Nanobody design against a Bacillota acyl carrier protein

Target acyl carrier protein: MLAKLKEIIASIMKIDVSGITEASRLKEDLKADSLDKINMLMALEEAYDIEMDEDEALAFKTVGDVVEYLAKEL

Starting nanobody: QVQLVESGGGLVQAGDSLTLSCAASGRTDSTKAVGWFRQHPGKEREFVASIRVKNGRTYYADSVKGRFTISRDDVKNMVYLQMNSLKPEDTAVYYCAAMELFIVGGTLYKYSYWGQGTQVTVSS

The predicted pose of the binder on its target:
């Protein structure tokens, strides 16, 4: 789960996957804006074949928040 | 391949309305969103609005909420940006963009496709 999620984030943010941890903050550490978060949402929906709530996705603060969400939905 | 052609830009006065059109041909199942970005002189492109192909949900940058509306016509493969209550700070080149996502060999790929841009100038 975490490895696949890190690849998705790295692809969307155009950054090296090796720098991403569950503690990484989406805005402060990875510099994700609202559009980046929506793009991540759509990529996660494609990768996991799920439907995600955009309002919830915009509220994620860390990579760990995303991991926790996916663990509940899968 | 997605091809994007913008139209409808021009010179208007503050308070006017303007509708931008984007002809978005060649979309596939991988095309997940179509939207509008704008670029002010000397600045990077910034997000304006988007519409998800899957469910039609829309998103707006805070600076345009309540004034701009994105919509689509799936029969004509058109995406529109209705811009009301225009301000001089809305002056920019407006770009239509599409995002495609797909998986090959377990790897997720993202491509963004851009139109040529259309100038919107709002005079005071």
């Amino acid at each position: 789960m975490l490895a696949k999620l890190k690849e998705i984030i790295a692809s969307i943010m155009k950054i090296d996957v090796s720098g991403i941890t569950e503690a990484s903050r989406l805005k402060e550490d990875l510099k994700a804006d609202s559009l980046d978060k929506i793009n991540m949402l759509m990529a996660l929906e494609e990768a996991y074949d799920i439907e995600m709530d955009e309002d919830e996705a915009l509220a994620f603060k860390t990579v760990g928040d995303v991991v926790e969400y996916l663990a509940k939905e899968l | 391949q997605v091809q994007l052609v913008e139209s409808g830009g021009g010179l208007v006065q503050a308070g006017d309305s303007l509708t931008l059109s984007c002809a978005a041909s060649g979309r596939t199942d991988s095309t997940k969103a179509v939207g509008w970005f704008r670029q002010h002189p000397g600045k990077e492109r910034e997000f304006v609005a988007s519409i998800r192909v899957k469910n039609g949900r829309t998103y707006y940058a805070d600076s345009v909420k309540g004034r701009f509306t994105i919509s689509r016509d799936d029969v004509k493969n058109m995406v529109y940006l209705q811009m009301n209550s225009l301000k001089p700070e809305d002056t920019a080149v407006y770009y239509c963009a599409a995002m495609e996502l797909f998986i090959v060999g377990g790897t997720l790929y993202k491509y963004s496709y851009w139109g040529q841009g259309t100038q919107v100038t709002v005079s005071s």

The site is mostly helical. Target L35, I38, M42 and A43 form a nonpolar surface around N39, flanked by acidic E45, E46 and E54 and by a helix bearing I8, S11 and I12. The nanobody starts with CDR2 facing E45 and E54, CDR3 across M42 and A43, and its framework F37 and F47 against L35. Numbering is sequential along each chain and follows no antibody scheme.

All structures and outcomes here are computed, and none is measured. Each round edits the reference, the best design so far.

Round 1. R52F ranks lower than the starting design. In CDR2, R52 lies against target M42 and E54 and forms salt bridges with E45 and E54. The variant has no reliable pose, but phenylalanine cannot pair with these acids, which plausibly explains the drop.

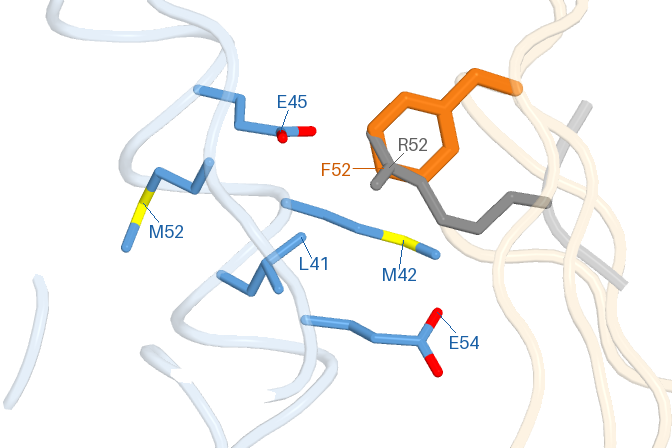
R52F near target M42, E45 and E54, with the old side chain gray, the new one orange and target residues blue. Here and below, any dashes link polar atoms that lie close in one sampled model; the text counts only contacts that most of the models share.

Round 2. With R52I+K54H+L108H, predicted affinity is far lower. Besides removing the arginine, the edits replace binder K54, which grazes target I50 and E51, and CDR3's L108, which rests on I8 and A43. Lost charge and lost nonpolar packing may both matter, though the variant cannot be placed with confidence.

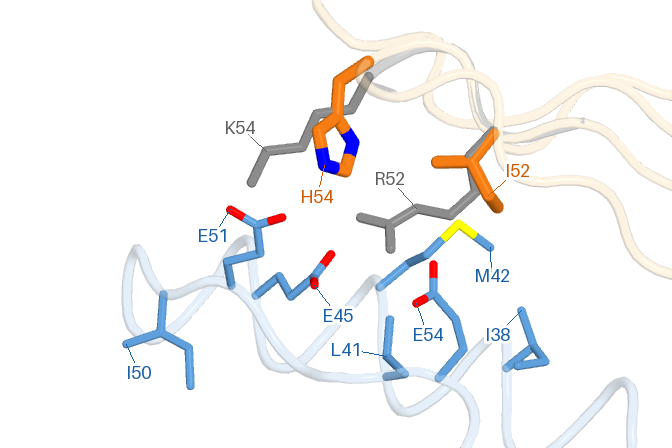
R52I+K54H laid onto the earlier design's pose, near target M42, E45, E51 and E54.

Round 3. Y59F+M99Y improves the modelled interface and becomes the reference. In CDR2, F59 gives up a hydrogen bond to target E54 but still lies against I38 and E54. In CDR3, Y99 covers target N39 and M42 as methionine did, now with a broad ring. Elsewhere, binder K54 gains a salt bridge to E45 and N55 a hydrogen bond to E54, while I103 leaves A47. Neither edit can be credited alone.

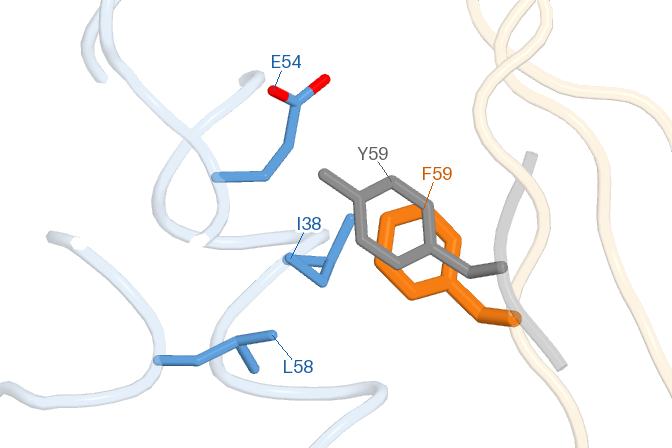
Y59F beside target I38, E54 and L58.

Round 4. K54I+F59Q+L108F is expected to hurt badly. It removes binder K54's salt bridge to target E45, puts a polar amide where F59 meets I38, and enlarges L108, which now sits against A43 and E46. No dependable pose emerges to separate these effects.

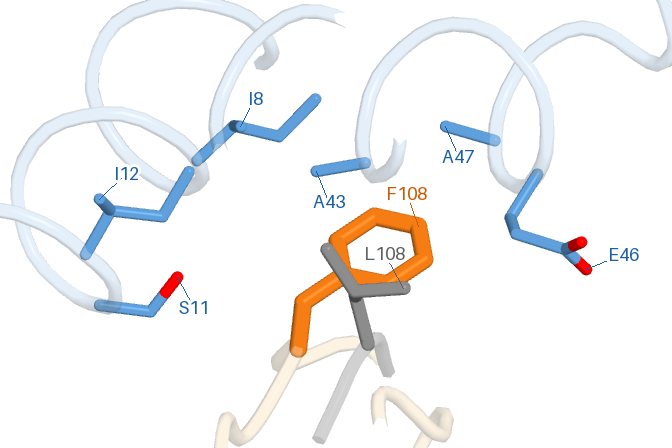
L108F among target I8, I12, A43 and E46.

Round 5. F59L+L101I ranks about level, so the reference stays. Binder residue 59 trades target I38 and E54 for S34 and L35, and CDR3's residue 101 keeps M42 and A43 but leaves E46. Binder R57 also loses its salt bridge to E54, and L108 its contact with E46. Both edited positions appear to tolerate another nonpolar shape.

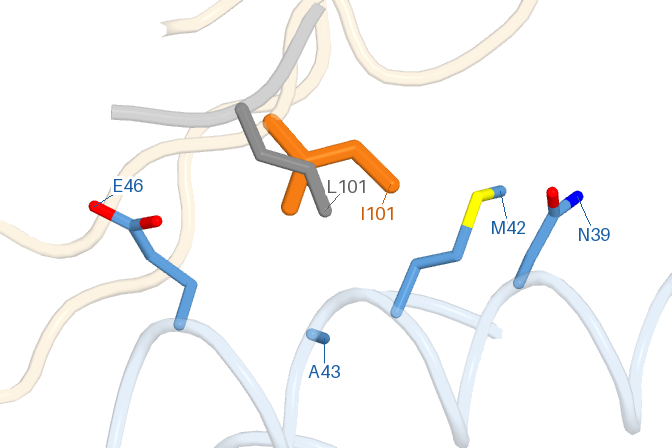
L101I beside target N39, M42, A43 and E46.

Round 6. Predicted affinity is higher with I103Y+K110N, and both CDR3 edits carry forward. Where I103 touched only target E46, Y103 also reaches A47 and K4, hydrogen bonding to the lysine. N110 exchanges K110's packing against target I12 for hydrogen bonds to the side chain and backbone of S11, while binder L108 moves from E46 to I12. Either new polar attachment could contribute.

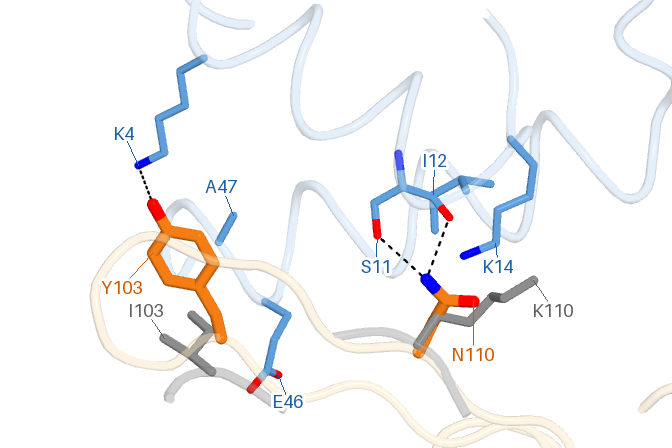
I103Y+K110N with target K4, S11, I12, E46 and A47.

Round 7. Y99F+N110S ranks far lower. The pose shifts: F99 moves from target N39 and M42 to L35 and I38, and S110 meets N39 instead of bonding to S11. Binder F47, K54 and N55 lose their respective contacts with L35, E45 and E54, and new contacts with target M52 and E46 apparently do not compensate. This round cannot tell which edit drives the shift.

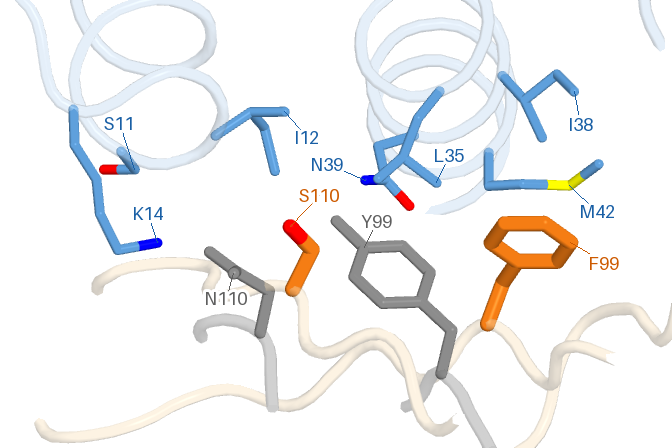
Y99F+N110S with target S11, L35, I38, N39 and M42.

Round 8. S112Y is expected to give a stronger binder and joins the reference. In CDR3, S112 has no steady contact, whereas the longer tyrosine hydrogen bonds to target N39. That reach probably explains the gain, along with new packing of binder K32 on M42, L101 on E46 and N110 on I12. In exchange, binder A33 eases off M42 and Y103 leaves K4.

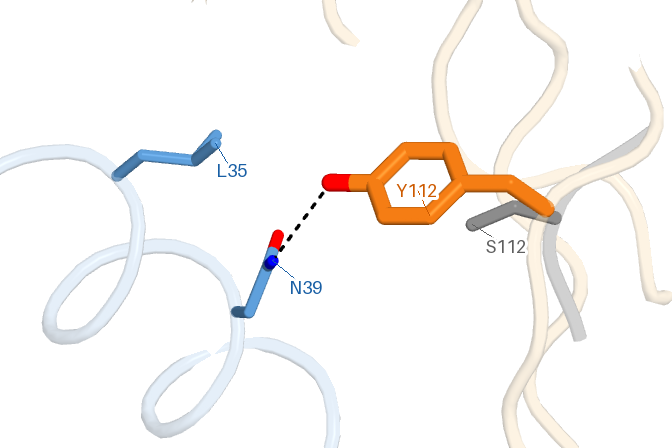
S112Y beside target L35 and N39.

Round 9. The modelled interface deteriorates sharply with L101R. Binder L101 nestles against target M42, A43 and E46, and the variant has no trustworthy pose. A long, charged side chain seems unsuited to this largely nonpolar spot, even with an acid nearby.

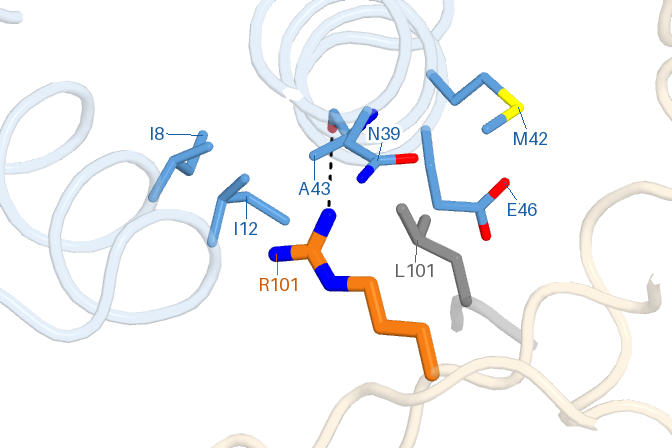
L101R among target I12, M42, A43 and E46.

Round 10. F59Y leaves predicted affinity about the same and is not kept. The restored tyrosine still touches target I38 and swaps packing against E54 for a hydrogen bond. The hydroxyl seems dispensable, which suggests that M99Y mattered more in round 3.

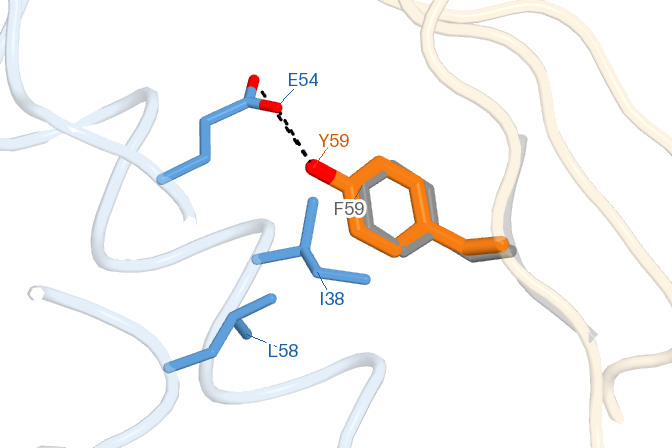
F59Y beside target I38, E54 and L58.

Round 11. A33I+Y112E is expected to make a much weaker binder. In CDR1, A33 only brushes target M42, and isoleucine may crowd that space. Glutamate replaces the tyrosine bonded to target N39 and brings negative charge toward an acidic protein. With the pose uncertain, either explanation remains possible.

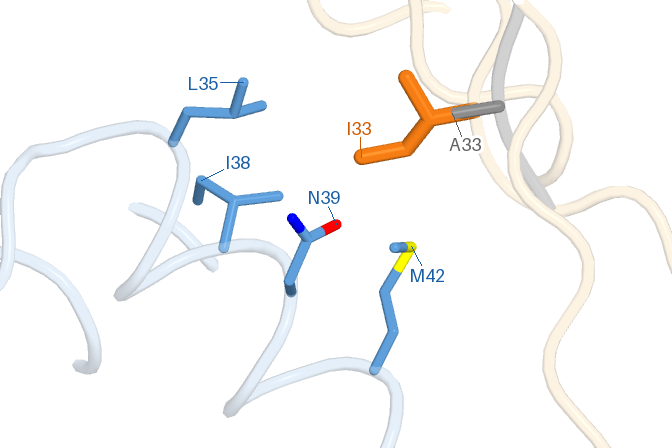
A33I near target L35, I38, N39 and M42.

Round 12. R52Q+N55D ranks far below the reference. Q52 keeps its contact with target M42 but forms no salt bridges, and D55 in the binder loses N55's bond to E54. Salt bridges from binder K54 to target E45 and from binder R57 to target D55 also disappear. Together with rounds 1 and 2, this suggests that CDR2 needs its positive charge.

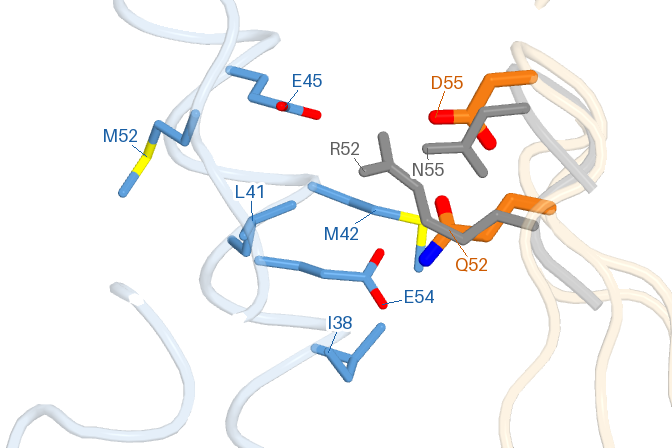
R52Q+N55D with target M42, E45 and E54.

Round 13. Predicted affinity is lower for L101V+N110P. The shorter V101 keeps target A43 and E46 but leaves M42. P110 lies against target S11 and I12 but cannot donate asparagine's hydrogen bonds. Binder A33 regains M42 and Y99 bonds to the backbone of N39, evidently without making up the loss.

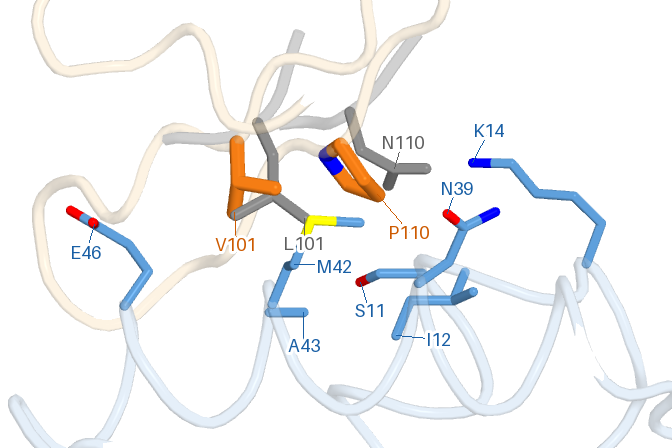
L101V+N110P with target S11, I12, M42 and A43.

Round 14. K54R+L101V is expected to make little difference, and the reference stands. R54 keeps the salt bridge to target E45, adds one to E51 and bonds to the backbone of M52, while V101 again leaves M42. The extra contacts bring no net gain. Unless they mask a cost of valine, proline is the likelier liability in round 13.

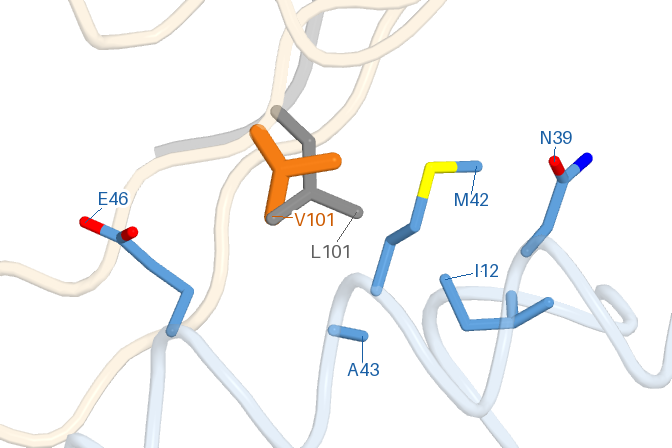
L101V beside target M42, A43 and E46.

Round 15. N110Y makes the modelled interface deteriorate markedly. Tyrosine keeps a hydrogen bond to the backbone of target S11 and spreads over S11, I12 and K14, but loses the bond to the serine side chain. Binder K32 also leaves M42. Since packing grows elsewhere too, the result suggests that asparagine's compact polar fit matters more than added surface.

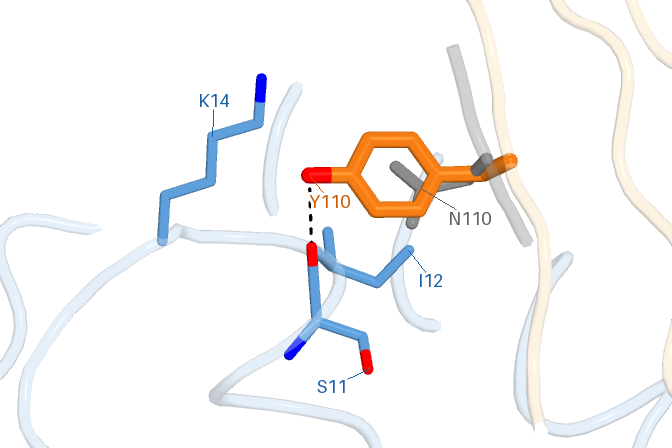
N110Y beside target S11, I12 and K14.

Round 16. Y99F+L101V+F102L ranks higher and becomes the reference. F99 stays on target N39 and M42, V101 holds A43 and E46, and CDR3's residue 102 still only skims E46. Binder A33 picks up M42, Y103 K4 and L108 I12, while N110 loses its bond to the S11 backbone but keeps the side-chain one. These contacts do not clearly explain the gain. F99's acceptability here does point toward N110S as the trouble in round 7.

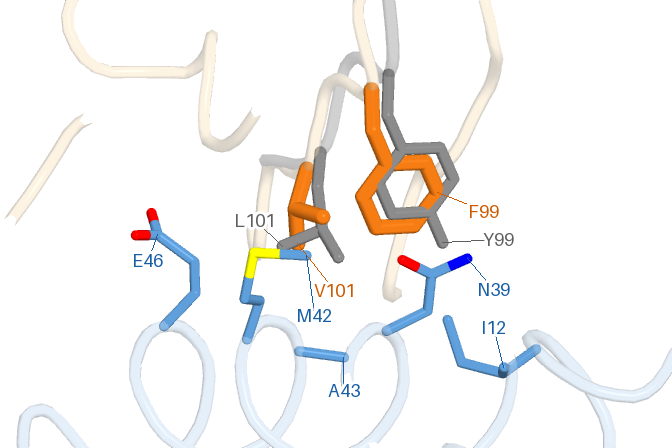
Y99F+L101V with target N39, M42, A43 and E46.

Round 17. With K32P+Y103W, predicted affinity is much lower. In CDR1, P32 still touches target M42 but loses lysine's salt bridge to E46. W103 keeps target K4, E46 and A47 and adds I8. The lost charge pair or proline's rigid backbone is a plausible cause, though tryptophan's bulk cannot be excluded.

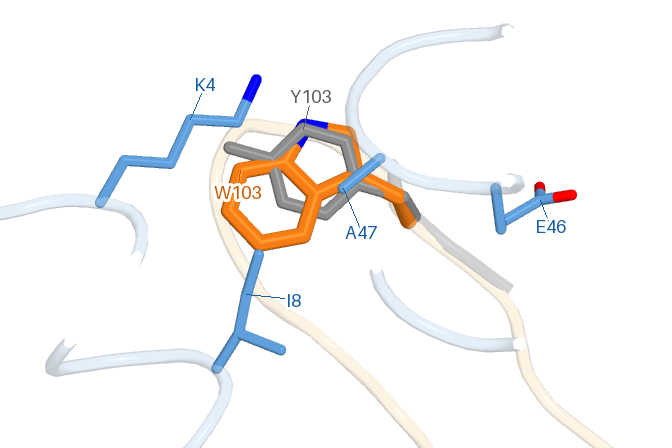
Y103W among target K4, I8, E46 and A47.

The best design comes from round 16 and carries Y59F+M99F+L101V+F102L+I103Y+K110N+S112Y. It ranks far higher than the start, and its interface is confidently predicted.

Final nanobody: QVQLVESGGGLVQAGDSLTLSCAASGRTDSTKAVGWFRQHPGKEREFVASIRVKNGRTFYADSVKGRFTISRDDVKNMVYLQMNSLKPEDTAVYYCAAFEVLYVGGTLYNYYYWGQGTQVTVSS

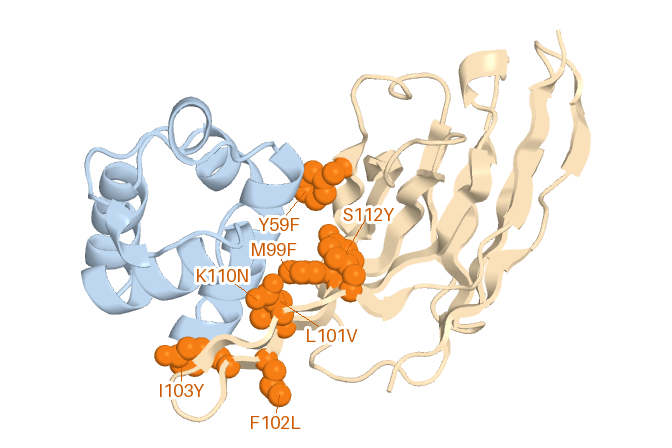
The final complex, with the target pale blue, the binder pale orange and side chains that differ from the start as orange spheres.

The predictions favor a binder with a nonpolar center and positive charge facing the target's acids. Binder R52 pairs with target E45 and E54, supported by K54, R57 and a neutral N55, while binder K32 pairs with E46. In the center, the models favor an aromatic residue at 99 over target N39 and M42, and leucine, isoleucine or valine at 101 against A43. Binder A33, F37, F47 and L108 complete that surface, and position 59 accepts phenylalanine or tyrosine. Around it, the preferred residues are Y103 near target K4 and A47, N110 bonded to S11, and Y112 bonded to N39.

Single edits argue against phenylalanine at 52, arginine at 101 and tyrosine at 110. Combined edits argue, less specifically, against other neutral residues at 52, acids at 55 or 112, serine or proline at 110, proline at 32 and added bulk at 33 or 108.